# Side-chain substitutions in a minibinder for ubiquitinyl hydrolase 1

The target was ubiquitinyl hydrolase 1 from Mesangiospermae.

Target sequence: MFCQHTPRVNGEIPDVNDATLDHERLSERLTTYGLEELQIEGDGNCQFRALADQLFRSPDYHKHVRKKIVKQLKHFRKSYEGYVPMKYRSYLKKMKKPGEWGDHLTLQAAADQFGAKICLVTSFRDTCYIEIMPKDKSPTRELWLSFWSEVHYNSLYATGDVPTRVARKKHWLF

Starting minibinder sequence: MDKRTRKVVLKLLKEFKKEFEEKMKEKGLSYRIKRLIPFPLEGGRFILFVYYYNENGKIRAVHRIVDVEKLLQ

This is the structural model for those sequences.
Amino acid sequence: MFCQHTPRVNGEIPDVNDATLDHERLSERLTTYGLEELQIEGDGNCQFRALADQLFRSPDYHKHVRKKIVKQLKHFRKSYEGYVPMKYRSYLKKMKKPGEWGDHLTLQAAADQFGAKICLVTSFRDTCYIEIMPKDKSPTRELWLSFWSEVHYNSLYATGDVPTRVARKKHWLF
Amino acid sequence: MDKRTRKVVLKLLKEFKKEFEEKMKEKGLSYRIKRLIPFPLEGGRFILFVYYYNENGKIRAVHRIVDVEKLLQ
């Protein structure tokens, strides 16, 4: 169903109804594009889990992905520090911690580190799709993520292609 | 990002943060700023994010899109 409500714009404080409407909006967009979410745990690692699923077909590789991203941010400081309105060393220290939420800079660093275009389908009223290109190189692959309510990421697949949770069942066969 | 663009982006972030804080005060809502992040888009535009902890300690965010290139011209 196509929603025609006046969109919430620029800096409005979310309420409980906004989260529900964001979810519905995102779901409708994903259906329109023939995409389906692999649900990712909301434990503060979700960006890295979603990236790990796209890169390695396993959200469990999120610690490895975070490590590579932080290494990229550290080694190429001059490319990133201008986007961080805090001491860059403090930012890196926080981003190393498990559970620290990823942001747009960790997405850019992921694009750069892995040579990948990152495609975000969002719940935002004012933009549906955001594309992050690796700096100074042509991408060799695409990573598709959903971005809900400015805080949560899931991994995207073509409809019908989402691995089931039971497909991780090397421990389940009992 | 060049020095002129960075200066404008940081100024706009400070202004957005201030507006967010005024709105939270108007609504009587508790908050603690977690992080301010600009995010570049095509055409010299940016998304500005304010990440914060709400009264329940949950992380939330608000955003605003600004056209920095037009402001520099």

All structures, and the direction of every change in binding, were computed predictions that were not checked by experiment.

## 1. Pro40Phe

The first variant carried Pro40Phe, and its predicted affinity was lower than that of the starting design, which remained the parent sequence. Pro40, in the binder's first strand, rested against target Tyr83. Phenylalanine kept that contact and also reached target Gln108, but the binder shifted on the target. The site may suit the compact, rigid ring of proline better than a bulky aromatic group.

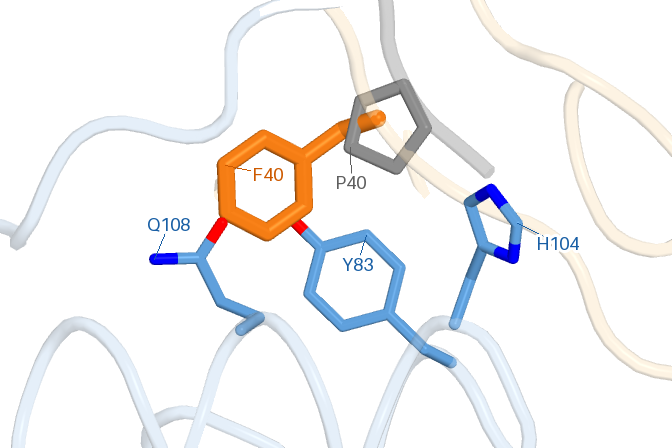
Pro40Phe near target Tyr83, His104 and Gln108, with the old side chain in gray, the new one in orange and target residues in blue. The close-ups each come from a single predicted structure, whose polar contacts are dashed; a bond that most other predictions lack is treated as absent in the text.

## 2. Phe39Leu + Phe49Leu

With Phe39Leu + Phe49Leu, computed binding went down. In the first strand, Phe39 had lain against target His104, Ile130 and Ile132, and leucine exchanged Ile130 for Gln108. In the second strand, Leu49 still met target Phe124 but touched His104 in place of Glu150.

The binder moved, and although its Tyr51 gained hydrogen bonding to target His104, its Leu10, Leu41 and His63 lost interactions. The smaller leucines probably filled this largely hydrophobic surface less well, though neither was tested alone. Both phenylalanines were retained.

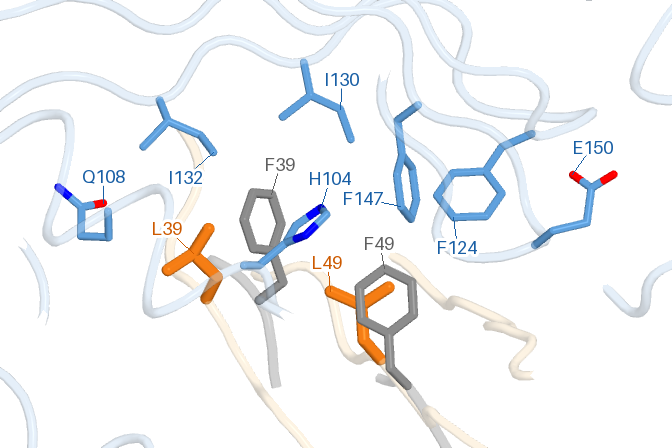
Phe39Leu + Phe49Leu among target residues including His104, Phe124, Ile130 and Ile132.

## 3. Arg6Leu + Tyr52Trp

Arg6Leu + Tyr52Trp was predicted to weaken binding greatly and was discarded. Arg6, in the binder's helix, had formed a hydrogen bond to the backbone of target Gly82. Leucine still touched that glycine, but its hydrocarbon side chain had no donor to offer. In the second strand, Tyr52 had only grazed target Ile13 and Pro14, whereas tryptophan settled against Ile13. The missing hydrogen bond was a plausible cause, although the larger ring may also have carried a cost.

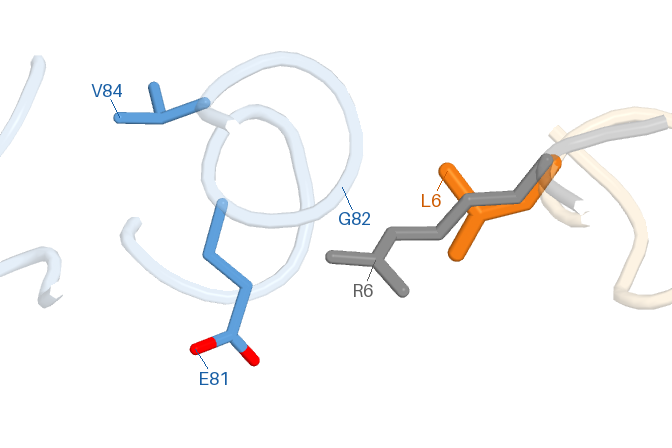
Arg6Leu beside target Glu81, Gly82 and Val84.

## 4. Glu42Phe

After the single substitution Glu42Phe, predicted affinity fell sharply. Glu42, in the first strand, sat close to target Glu131, so removing its negative charge might have been expected to relieve repulsion. The variant, however, could not be placed reliably on the target, leaving no new contacts to explain the result. The parent sequence kept its glutamate.

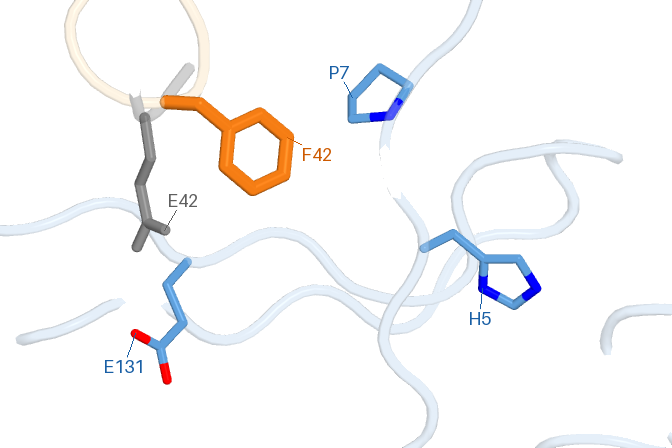
Glu42Phe with target His5, Pro7 and Glu131.

## 5. Phe39Trp + Pro40Gln

Combining Phe39Trp + Pro40Gln lowered predicted affinity. Tryptophan kept target His104 and Ile130, left Ile132 and reached Leu107, Leu120 and Phe147, while glutamine added a hydrogen bond to target Tyr83. Yet the binder was displaced. Its Lys34 lost a salt bridge to target Glu100, and its Arg35 lost a salt bridge to target Asp103 and a hydrogen bond to the backbone of target Trp101. These losses along the strand apparently outweighed the local gains, and the pair was dropped.

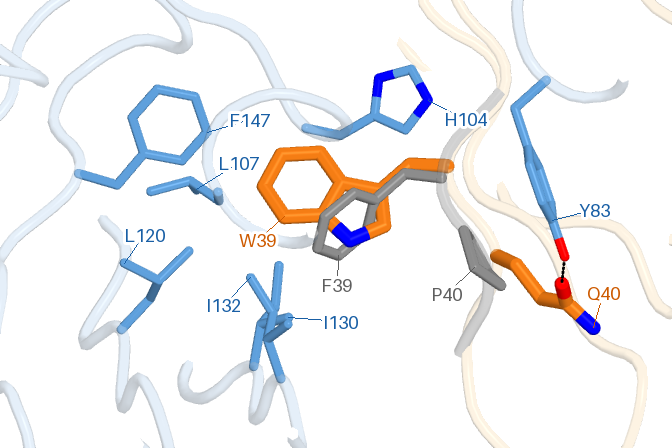
Phe39Trp + Pro40Gln among target residues including Tyr83, His104, Leu107, Leu120 and Phe147.

## 6. Phe16Val + Lys27Ala

The helix substitutions Phe16Val + Lys27Ala were predicted to diminish binding, so the parent sequence stood. Phe16 had leaned on target Gly11, whereas valine found no lasting partner. Binder position 27 only brushed target Ile13, whether as lysine or alanine. The contacts thus pointed to position 16, where valine was both shorter and less suited to a helix, but the two effects were not separated.

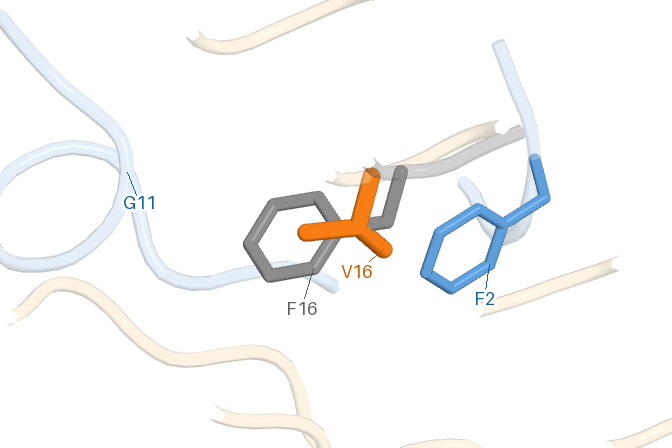
Phe16Val near target Phe2 and Gly11.

## 7. Arg6Tyr + Glu42Asp

Computed binding went down with Arg6Tyr + Glu42Asp, and neither substitution was kept. Like leucine before it, tyrosine lay against target Gly82 without reproducing the hydrogen bond from arginine. The shorter Asp42 no longer came close to target Glu131 and made no persistent contact. Any relief of repulsion seemed too small to offset the loss at binder position 6.

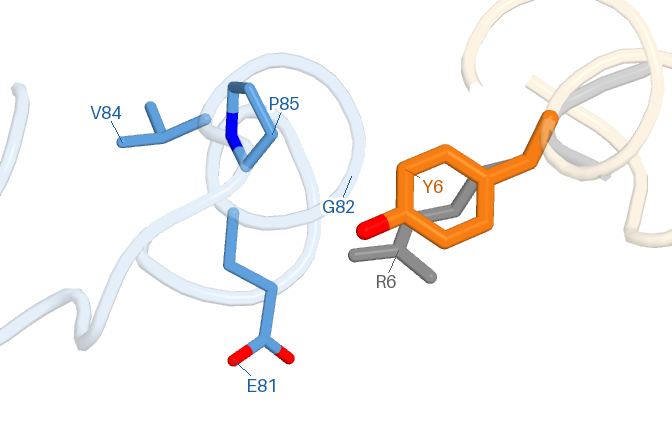
Arg6Tyr beside target Glu81, Gly82, Val84 and Pro85.

## 8. Phe16Tyr + Pro40Glu

For Phe16Tyr + Pro40Glu, predicted affinity was far lower, and the variant was set aside. In the parent sequence, these residues met target Gly11 and Tyr83, respectively. No dependable bound arrangement emerged for the variant, so its contacts could not be compared. Placing a charge against the aromatic ring of target Tyr83 may have been costly, but a penalty from the added hydroxyl at binder position 16 could not be excluded.

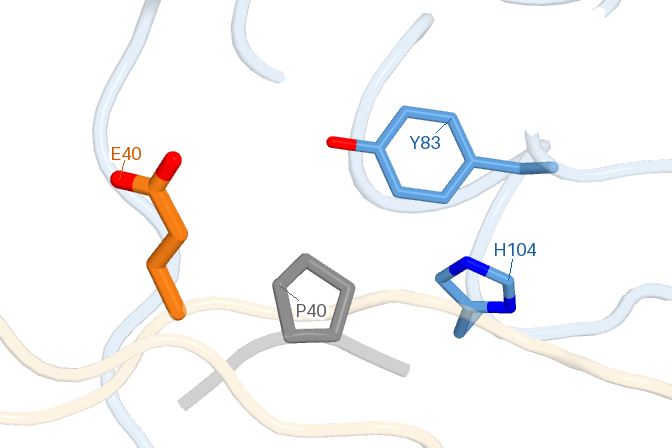
Pro40Glu near target Tyr83 and His104, with the variant laid onto the pose of the parent sequence.

## 9. Lys58Arg

Predicted affinity rose with Lys58Arg, and this variant became the parent sequence. Neither lysine nor arginine at this third-strand position held a stable contact with the target, and the positive charge was conserved. Farther along the strand, binder His63 gained packing against target Glu150. The effect may have been indirect, since the contacts offered no clear explanation.

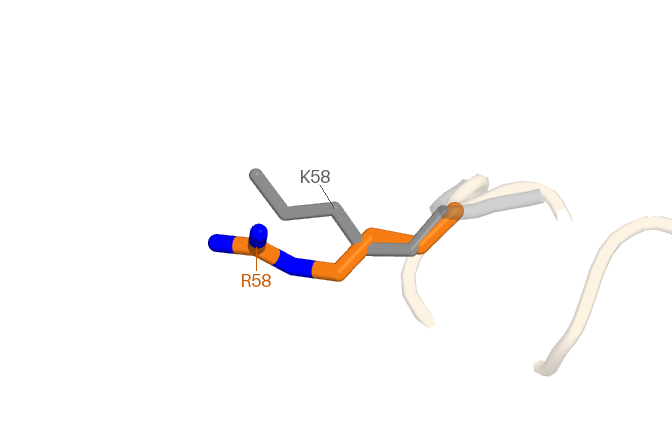
Lys58Arg, with no target residue close enough to be drawn.

## 10. Arg6Gln + Leu10Ala

Introducing Arg6Gln + Leu10Ala sent computed binding steeply down. Glutamine, although able to donate hydrogen bonds, only skimmed target Gly82, perhaps because it lacked the reach of arginine. Alanine lost the nonpolar contact that Leu10 had made with target Pro85.

Elsewhere, binder Phe39 and Leu41 parted from target Ile130 and binder Phe49 from target Glu150, while binder Arg64 picked up target Asn10. Shortening both helix side chains probably loosened the hold on the target loop. The Lys58Arg variant remained the parent sequence.

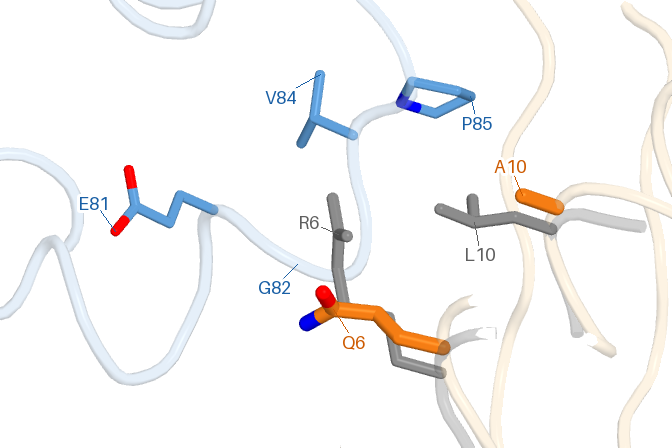
Arg6Gln + Leu10Ala with target Glu81, Gly82, Val84 and Pro85.

## 11. Pro38Phe + Ile59Arg

Pro38Phe + Ile59Arg was predicted to strengthen binding, and both substitutions were carried forward. In the first strand, Phe38 preserved the contact that proline had made with target Tyr83. In the third, Ile59 had rested on target Trp101. Arginine kept that contact, added target Val151 and donated a hydrogen bond to the backbone of target Asp43. Its long aliphatic stem and polar tip appeared well matched to an aromatic ring lying near accessible backbone.

As the binder repositioned, its Leu13 met target Pro85, its Lys34 met target Trp101, and its Phe39 moved from target Ile130 to Gln108. Binder Phe49 lost contact with target Phe147 and Glu150. The benefit could not be assigned to either substitution alone.

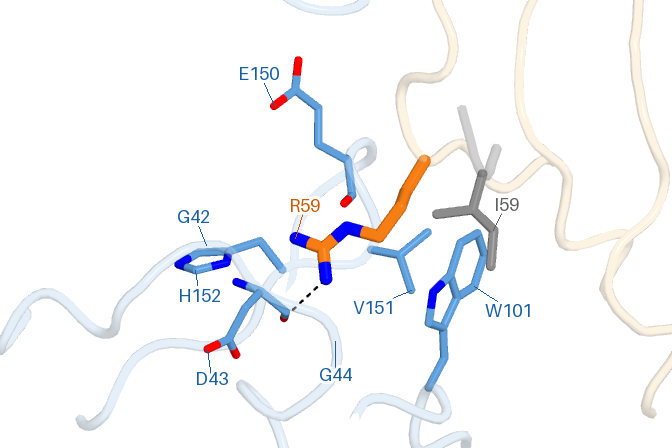
Ile59Arg among target residues including Asp43, Trp101, Glu150 and Val151.

## 12. Ile37Thr + Ala61Ser

With Ile37Thr + Ala61Ser, computed binding went up, giving a new parent sequence. Threonine in the first strand lay against target Asp103 as isoleucine had, and may have been a more compatible neighbor for a carboxylate. In the third strand, Ala61 already shared a backbone-to-backbone hydrogen bond with target Ser149. Serine preserved it and also bonded to that backbone through its hydroxyl.

Binder Tyr51 gained contact with target Val151, while binder Arg60 lost a salt bridge to target Glu150. Either small polar side chain, or both, could have supplied the advantage.

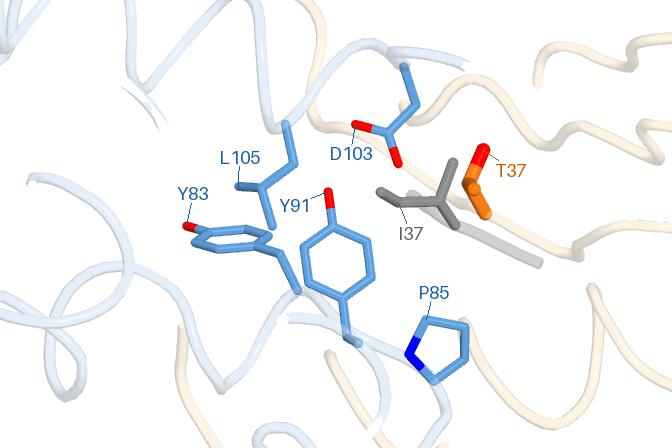
Ile37Thr near target Tyr83, Pro85, Tyr91, Asp103 and Leu105.

## 13. Met1Phe + Arg6Glu

Predicted affinity fell with Met1Phe + Arg6Glu, which was not adopted. At the binder's amino terminus, phenylalanine touched target Tyr83 just as methionine had. Arg6 by now bonded to the backbone of target Gly82 and Val84, whereas glutamate, an acceptor ill suited to backbone carbonyls, scarcely reached Gly82. Binder Ser61 also lost its side-chain bond to target Ser149, although binder Arg59 gained one to the backbone of target Glu150. Loss of the donor at position 6 again seemed the likeliest cause.

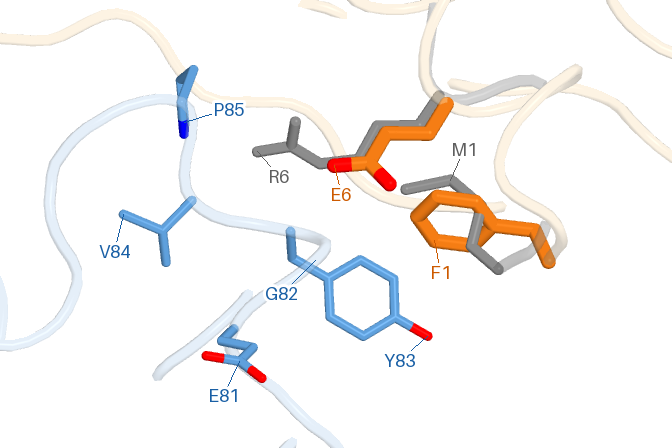
Met1Phe + Arg6Glu beside target residues Glu81 through Pro85.

## 14. Thr37Ser

Thr37Ser left predicted affinity essentially unchanged, and the parent sequence kept threonine. Lacking the methyl group, serine gave up the contact with target Asp103 and only lightly touched target Pro85. Close packing at this first-strand position therefore appeared to contribute little.

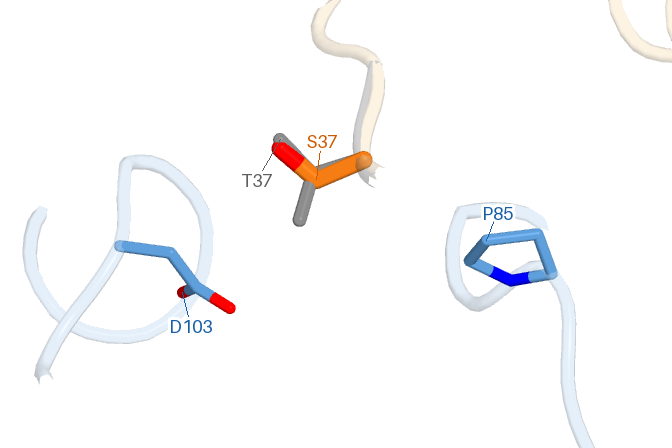
Thr37Ser with target Pro85 and Asp103.

## 15. Tyr51Ser + Arg59Asn

Tyr51Ser + Arg59Asn was predicted to diminish binding severely and was rejected. From the second strand, Tyr51 had spanned target Trp101, Asp103 and Val151, none of which serine held. Asn59 still touched target Trp101 but lost the packing and backbone hydrogen bonds that arginine had made with target Asp43 and Val151.

The binder shifted, and its Arg6, Leu13 and Lys34 lost interactions while its Arg35 and His63 gained others. The two shorter side chains probably left the surface around target Trp101 poorly covered.

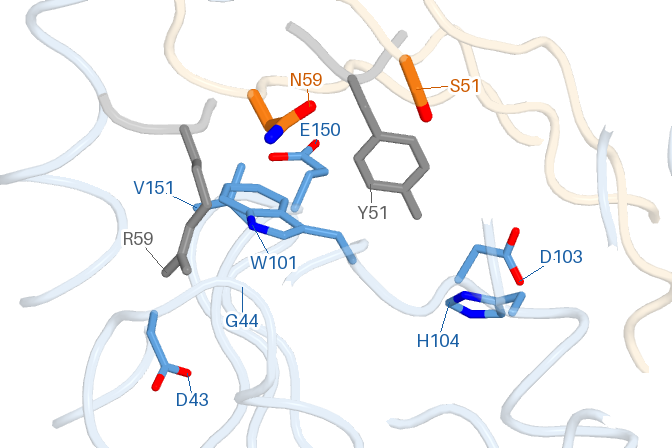
Tyr51Ser + Arg59Asn among target residues including Asp43, Trp101, Asp103 and Val151.

## The resulting design

Variant 12 was the best design overall. It carried Ile37Thr + Pro38Phe + Lys58Arg + Ile59Arg + Ala61Ser, its interface was modelled with confidence, and its predicted affinity was far higher than that of the starting design.

Final sequence: MDKRTRKVVLKLLKEFKKEFEEKMKEKGLSYRIKRLTFFPLEGGRFILFVYYYNENGRRRSVHRIVDVEKLLQ

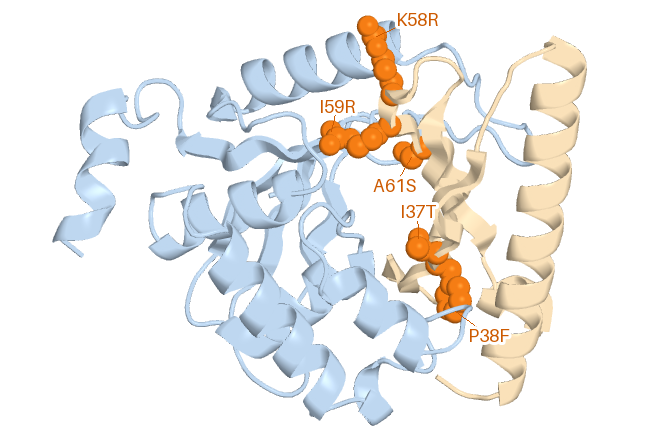
The whole final complex, with the target in pale blue, the binder in pale orange and the side chains that differ from the start as orange spheres.

## What the predictions favored

Along the target loop from Gly82 to Pro85, the predictions favored a long hydrogen-bond donor at binder position 6, nonpolar packing from Leu10 and a compact proline at 40. Every variant lacking Arg6 had lower predicted affinity, although each also carried another substitution. Phenylalanine was preferred at binder positions 39 and 49, near target His104 and Phe124, and at 16, against the target's amino-terminal loop, again on the evidence of paired substitutions.

Around target Trp101, the favored binder offered an aromatic Tyr51 and a long Arg59 able to reach backbone, while its positively charged Lys34 and Arg35 complemented target Glu100 and Asp103. Small hydroxyl-bearing residues suited binder positions 37 and 61, phenylalanine was accommodated at 38, and arginine was favored at 58 for reasons that remained unclear.

The predictions argued against shortening the main contact residues or placing phenylalanine at binder position 40 or 42. They also disfavored extra local contacts that came at the expense of the salt bridges to target Glu100 and Asp103.